# Side-chain requirements of a nanobody against MT3158

The target was the uncharacterized protein MT3158 from Mycobacterium tuberculosis.

Target sequence: MVRETRVRVARVYEDIDPDDGQRVLVDRIWPHGIRKDDQRVGIWCKDVAPSKELREWYHHQPERFDEFASRYQEELHDSAALAELRKLTGRSVVTPVTATRHVARSHAAVLAQLLNGR

Starting nanobody, numbered sequentially along the chain: EVQLLESGGGEVQPGGSLRLSCAASGFTFSTAFMSWYRQAPGKQREWVSYITGGGITDYAESVKGRFTISRDNAKNTLYLQMSSLRAEDTAVYYCAKTVIVDKGGGVQVVIDVWGQGTLVTVKP

A model of the two together, with the target as the first chain:
């Protein structure tokens, strides 16, 4: 029977869900109002975040999500940071977390699709 | 109504090649995140490859360099070109559509629909 892999995505400000496994903050900038020792962050993997240029281009235009996802995936080719995330999925469930309000149309959701099936 | 129908399976000698197809209908194919999975006898279904709406691909290590995923958006068809086939590639191959859903319990990636499967047998 094939395990139907399910990758969850959360806002960093949400309470830890028991099913989160290893939470990984995937934002480049540390979230406002989160202490350095806050357990909701887990591991900080800032280097997987989209480039500043790409994020600024996207930030105000959620209708651009499909193009954002494509360009972000291009940035992730040969990413050592993505490779590290993929290694984590071999050891535990990984939940990307982000401070972004629109999680379903965020870089964290793109990462979740790229981590699905591993 | 969303449907996926795989075809192209069959028997092949080790080192041989096959091309699998997955005909899709009932959704916007060109932007869909599509995957291949496989299930060998007595084993769990395992991920093989995905292709994004933008054409970005990834592969399981066991098939990397031997399998190529592709899509033809004009024909609403997903492909898997398999080469250098080995006995351990014997399995039923499934195409699948994944989606991001935003439920009351949060954002998740789920399998929206599975195909029926096509059998690939690599003979000794």
């Amino acid at each position: 029977m094939v395990r139907e892999t399910r990758v969850r995505v959360a806002r960093v400000y949400e309470d830890i869900d028991p099913d989160d496994g290893q939470r990984v903050l995937v934002d480049r900038i540390w979230p406002h109002g989160i202490r350095k020792d806050d357990q909701r962050v887990g591991i900080w993997c800032k280097d997987v975040a989209p480039s500043k240029e790409l994020r600024e281009w996207y930030h105000h235009q959620p209708e651009r999500f499909d193009e954002f996802a494509s360009r972000y995936q291009e940035e992730l080719h040969d990413s050592a940071a993505l490779a590290e995330l993929r290694k984590l999925t071999g050891r535990s469930v990984v939940t990307p977390v982000t401070a972004t309000r629109h999680v379903a149309r965020s870089h964290a959701a793109v990462l979740a699709q790229l981590l699905n099936g591993r | 109504e969303v449907q996926l129908l795989e075809s192209g399976g069959g028997e092949v000698q080790p080192g041989g090649s096959l091309r699998l197809s997955c005909a899709a209908s009932g959704f916007t194919f060109s932007t869909a995140f599509m995957s291949w999975y496989r299930q060998a006898p007595g084993k769990q279904r395992e991920w093989v490859s995905y292709i994004t709406g933008g054409g970005i691909t990834d592969y399981a290590e066991s098939v990397k360099g031997r399998f190529t995923i592709s899509r033809d958006n004009a024909k609403n068809t997903l492909y898997l070109q398999m080469s250098s086939l080995r006995a351990e590639d014997t399995a039923v191959y499934y195409c699948a559509k994944t989606v991001i859903v935003d439920k009351g319990g949060g954002v998740q990636v789920v399998i929206d629909v599975w195909g029926q499967g096509t059998l690939v047998t690599v003979k000794p």

All structures and binding changes described here were computed, not measured.

## The CDR3 and CDR2 contact patches

The first trial made I100→L in the binder's CDR3, where isoleucine had rested against target A104, A109 and Q113. In predicted binding, it was neither a gain nor a loss, and the starting design remained the baseline. Leucine kept A109 and Q113 in a shifted pose, suggesting that a similar aliphatic side chain could be accommodated.

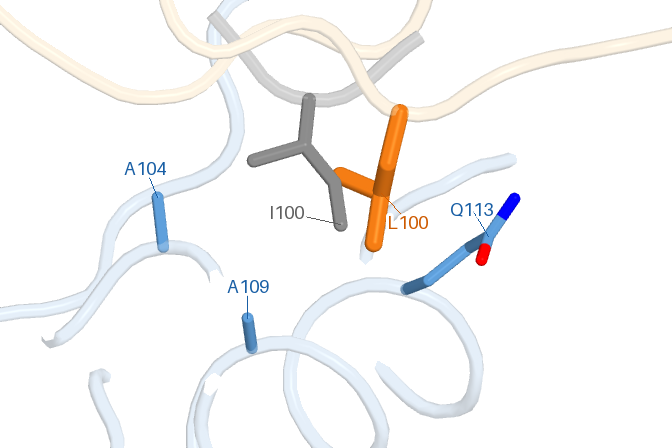
I100→L, with the old side chain in gray, the new one in orange, and target A104, A109 and Q113 in blue. Only one of the repeated predictions is pictured each time, with dashes for its possible hydrogen bonds; only those that persist from model to model count as bonds in the text.

V107→L altered a CDR3 valine that paired its backbone with target strand residue V9 and touched V9, V103 and A104. Affinity was predicted to fall steeply. No reliable pose emerged, but leucine may have been less suited to strand pairing than the β-branched valine.

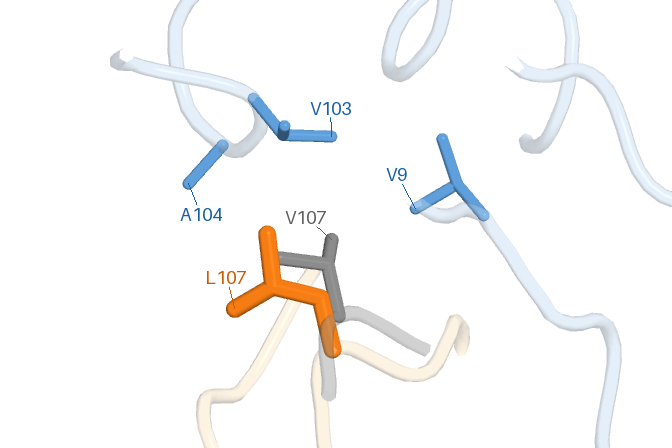
V107→L beside target V9, V103 and A104.

The next trial combined I56→T, D58→E, I100→H and V110→A. In CDR2, I56 had touched target Q73 and H77, and D58 had formed salt bridges with target R86 and R118. Binder I100 occupied the patch around target A109, while binder V110 had no lasting partner. This variant was expected to bind far more weakly than the baseline. Its placement was uncertain, and no single mutation could be blamed.

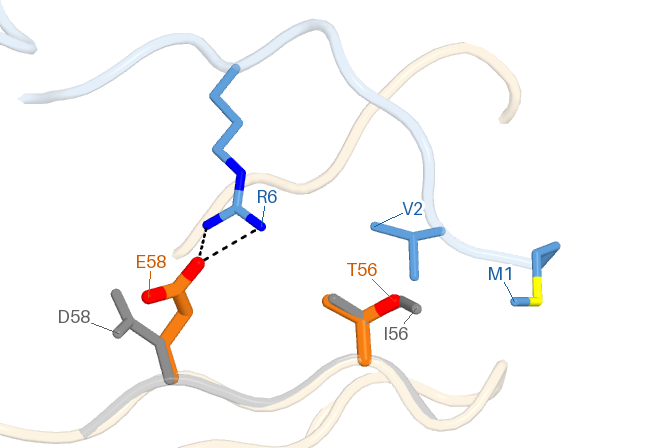
I56→T and D58→E with target M1, V2 and R6, the old binder superimposed on the new pose.

V107→F put an aromatic ring in place of the valine adjoining target V9, V103 and A104. The computed effect on binding was unfavorable. The backbone hydrogen bond to V9 survived, but packing against that residue was lost. Since the smaller leucine had fared worse, shape probably mattered more than size alone.

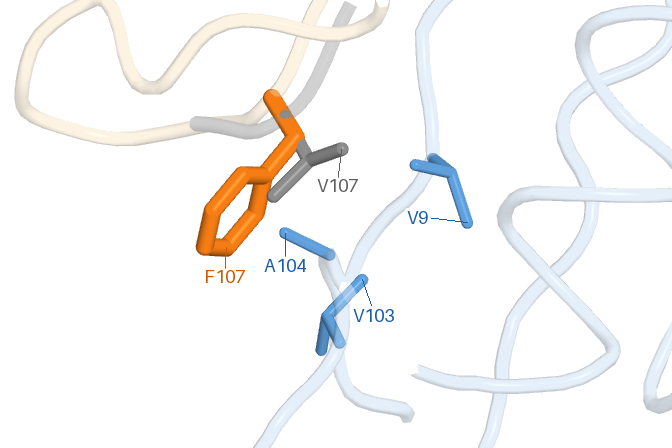
V107→F beside target V9, V103 and A104.

G54→S, I56→R, Q108→W and I111→V came together. Apart from I56, lying on target Q73 and H77, the old residues only grazed the target: G54 at S70, Q108 at R6 through R8, and I111 at N116. In modelled binding, the set was a large step backward. Without a dependable pose, the contacts offered no explanation.

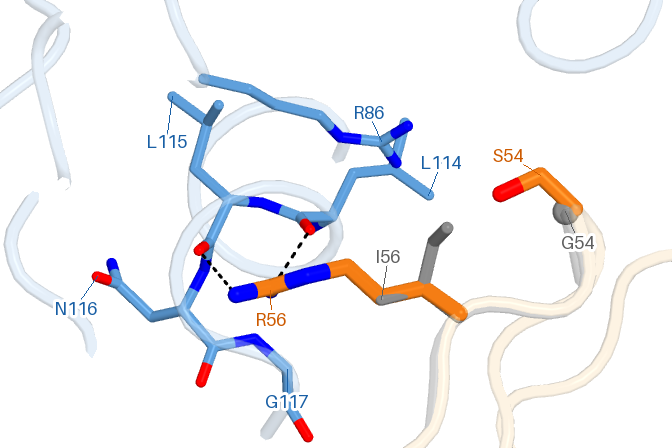
I56→R and G54→S with target R86 and L114 through G117, the old binder superimposed on the new pose.

Another trial joined D58→Y, K103→D, V107→Y and V109→H. Binder K103 had no stable contact, whereas D58 bridged the two target arginines and V107 paired with target V9. Binder V109 paired with the backbone of target V7 and lay against A112, Q113 and N116. With these mutations, affinity was predicted to drop sharply. The binder could not be placed reliably, perhaps because the acid and both strand-pairing valines had been replaced at once.

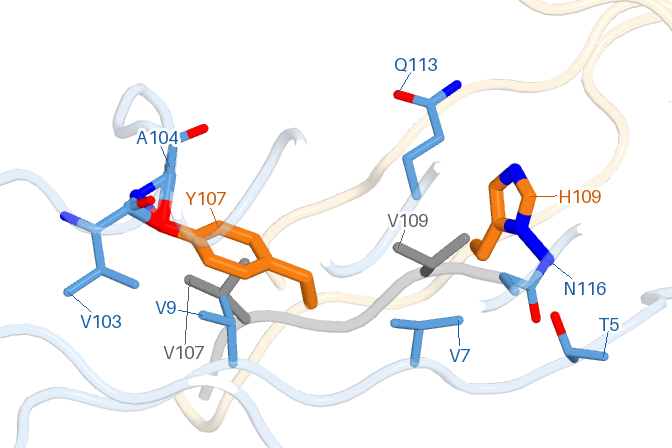
V107→Y and V109→H among target residues including V7, V9, V103 and Q113.

I100→H was then tested alone, replacing the isoleucine on target A104, A109 and Q113. The variant was expected to bind more weakly than the baseline. Histidine retained only Q113, the pose moved, and binder F33, W47 and Y50 each lost packing. A polar ring apparently suited the two alanines poorly.

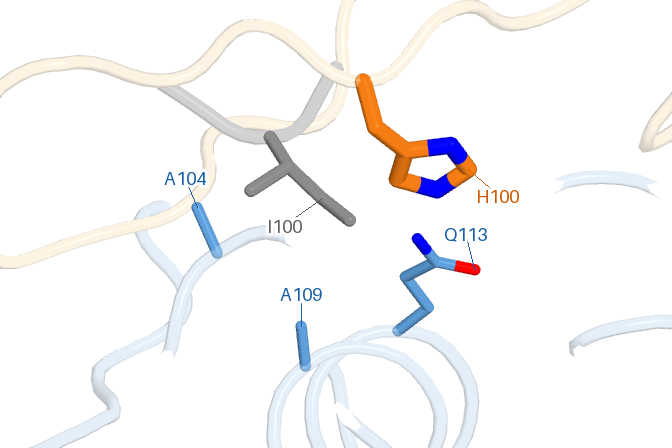
I100→H beside target A104, A109 and Q113.

## CDR2 and the target's arginines

Y50→D replaced a binder tyrosine that hydrogen-bonded to target R86 and leaned on L114. The predicted effect was probably unfavorable. Aspartate gained a salt bridge to target R118 but lost both original contacts, and CDR2 loosened around target Q73. The new charge pair may not have compensated for the shorter reach.

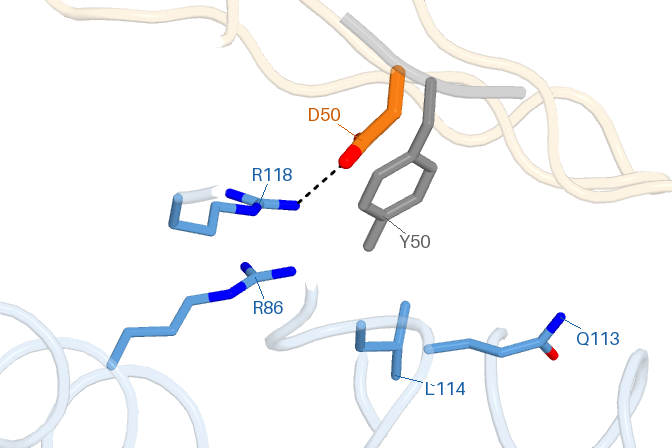
Y50→D with target R86, Q113, L114 and R118.

D58→Q neutralized the binder's salt-bridge partner for target R86 and R118. In predicted binding, this was a slight step backward. Glutamine merely rested against R86, suggesting that the negative charge had made a modest contribution.

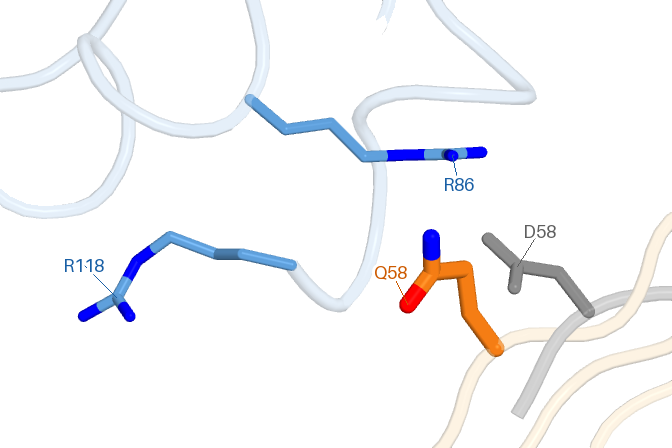
D58→Q with target R86 and R118.

## The edges of the interface

V110→E introduced an acid at a binder position with no persistent target contact. Affinity was predicted to rise, and E110 entered the baseline. The glutamate also lacked a steady partner, but binder T98 gained a backbone hydrogen bond to target Q113, and binder Q108 and W114 met target R8 and V2, respectively. The benefit may have been indirect, or reflected attraction to the nearby target R3 and R6.

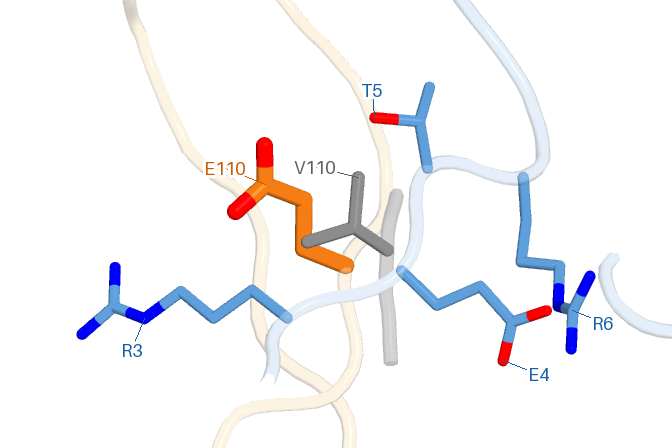
V110→E near target R3, E4, T5 and R6.

I111→N changed a binder residue that now brushed target V2 and E4. The variant was expected to bind about as tightly as the baseline and was not retained. Asparagine hydrogen-bonded to E4 while binder T98 lost a bond to target Q113, possibly an even exchange.

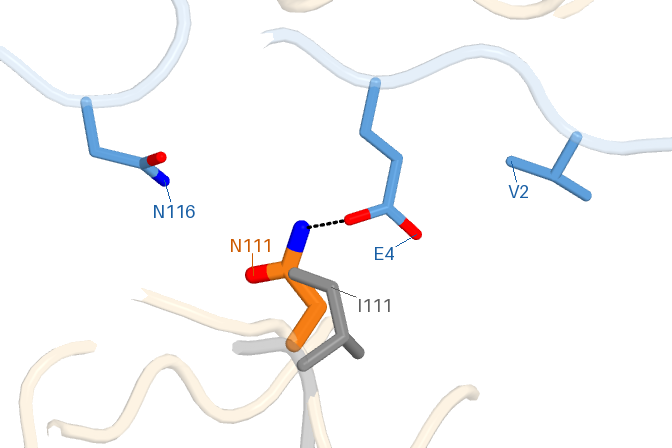
I111→N with target V2, E4 and N116.

T57→Q lengthened a CDR2 side chain in marginal contact with target R86. The computed effect was slightly favorable, and Q57 was carried forward. Glutamine likewise only skimmed R86, so the contacts did not explain the gain.

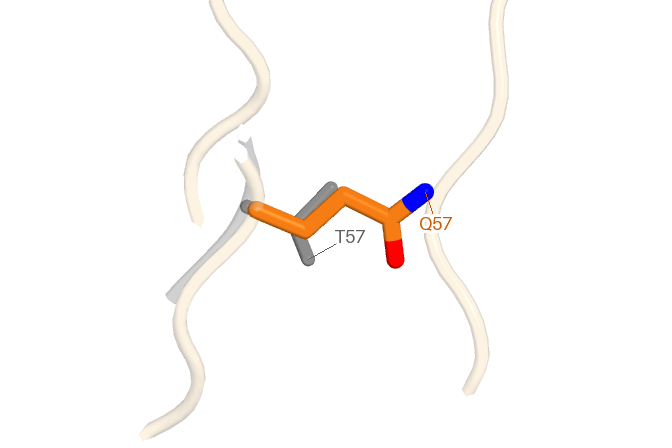
T57→Q, with no target residue near enough to be drawn.

## The loops along the target's helices and strand

I100→W placed a large aromatic group where binder isoleucine met target A104, A109 and Q113. In modelled binding, it was a major setback. Tryptophan reached the same residues, but the pose shifted and binder F33, W47 and T98 lost contacts with target L114, G117 and Q113, respectively. Its bulk probably displaced the surrounding interface.

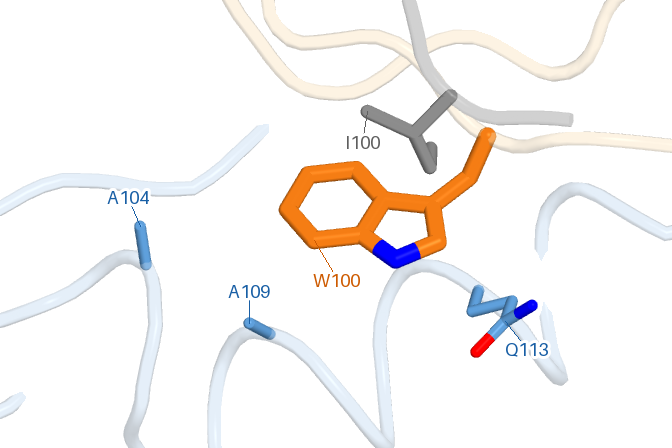
I100→W with target A104, A109 and Q113, the old binder superimposed on the new pose.

T98→Q, V99→S, D102→I and V107→F were combined in CDR3. T98 had hydrogen-bonded to target Q113, V99 and D102 had grazed target Q113 and A104, respectively, and V107 had paired with target V9. Affinity was predicted to fall greatly. Binder Q98 bonded to target N116 and the Q113 backbone, and F107 kept the valine's contacts, but binder Y50 and D58 lost interactions with target R86. F107, unfavorable alone earlier, may have contributed.

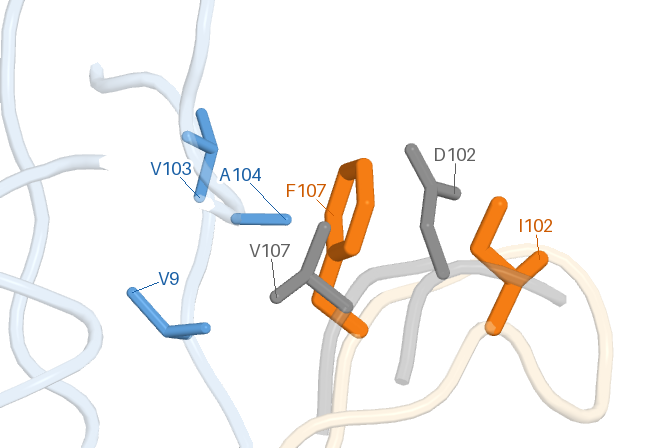
V107→F and D102→I with target V9, V103 and A104.

Y50→R, T52→S, G105→N and G106→V spanned both binder loops. Y50 had hydrogen-bonded to target R86 and the L114 backbone, T52 had bonded to target Q73, and neither glycine had a steady partner. The variant was expected to bind far more tightly, and all four mutations joined the baseline.

Binder R50 hydrogen-bonded to the backbones of target Q113, L114 and N116 and lay against L114 and L115, while S52 kept the bond to Q73. Binder N105 paired with the backbone of target R11 and bonded to E14, and V106 touched target A10. Arginine plausibly capped the carbonyls at the helix end, despite the like charge of nearby target R118, while CDR3 extended its strand pairing. The individual contributions were not separated.

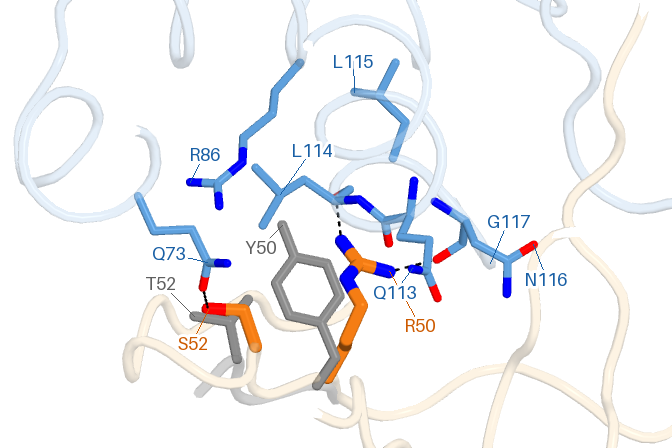
Y50→R and T52→S with target Q73, R86 and Q113 through G117.

Q108→Y replaced a CDR3 glutamine lying against target R8. The predicted effect was slightly favorable, and Y108 was kept. Tyrosine contacted both R6 and R8, probably because its ring offered a broad surface to these arginines on the same face of the target strand. Binder E110 also packed against R6, although I100 lost target A109.

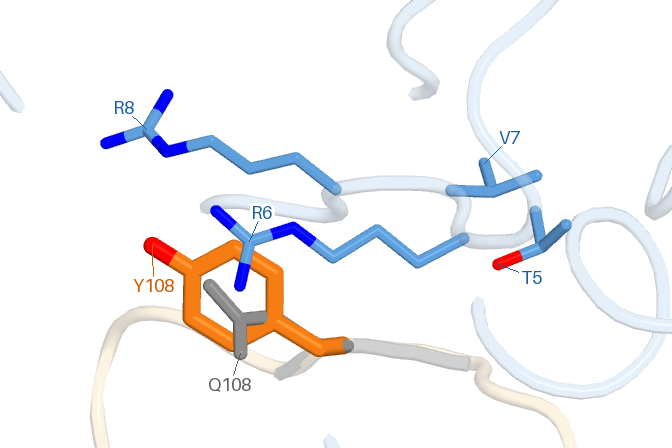
Q108→Y beside target T5, R6, V7 and R8.

## The interface as a whole

The best design carried Y50→R, T52→S, T57→Q, G105→N, G106→V, Q108→Y and V110→E. It had a confidently modelled interface and was predicted to bind far better than the starting nanobody.

Final sequence: EVQLLESGGGEVQPGGSLRLSCAASGFTFSTAFMSWYRQAPGKQREWVSRISGGGIQDYAESVKGRFTISRDNAKNTLYLQMSSLRAEDTAVYYCAKTVIVDKGNVVYVEIDVWGQGTLVTVKP

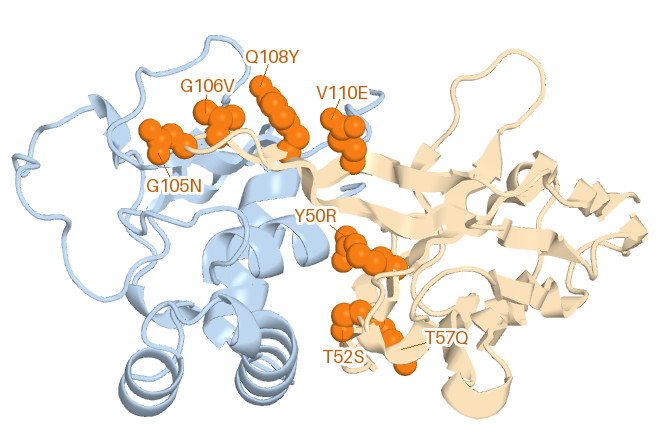
The final complex, with the target in pale blue, the binder in pale orange, and side chains differing from the start as orange spheres.

The predictions favored a CDR3 running along the target strand, with binder N105, V107 and V109 paired to the backbones of target R11, V9 and V7. Valine was preferred at binder position 107, and a medium aliphatic side chain at 100. Tyrosine at 108 and glutamate at 110 suited the strand's basic surroundings, the latter forming a salt bridge with target R6 in the final model.

In CDR2, the predictions favored aspartate at 58 for target R86 and R118 and, slightly, glutamine at 57. The best design also had a small hydroxyl side chain at 52 and isoleucine at 56 against target Q73. Its arginine at 50 engaged the target's helix end, although support for it came only jointly with S52, N105 and V106. The choices to avoid were leucine or phenylalanine at 107, histidine or tryptophan at 100, loss of the charge at 58 and, probably, aspartate at 50.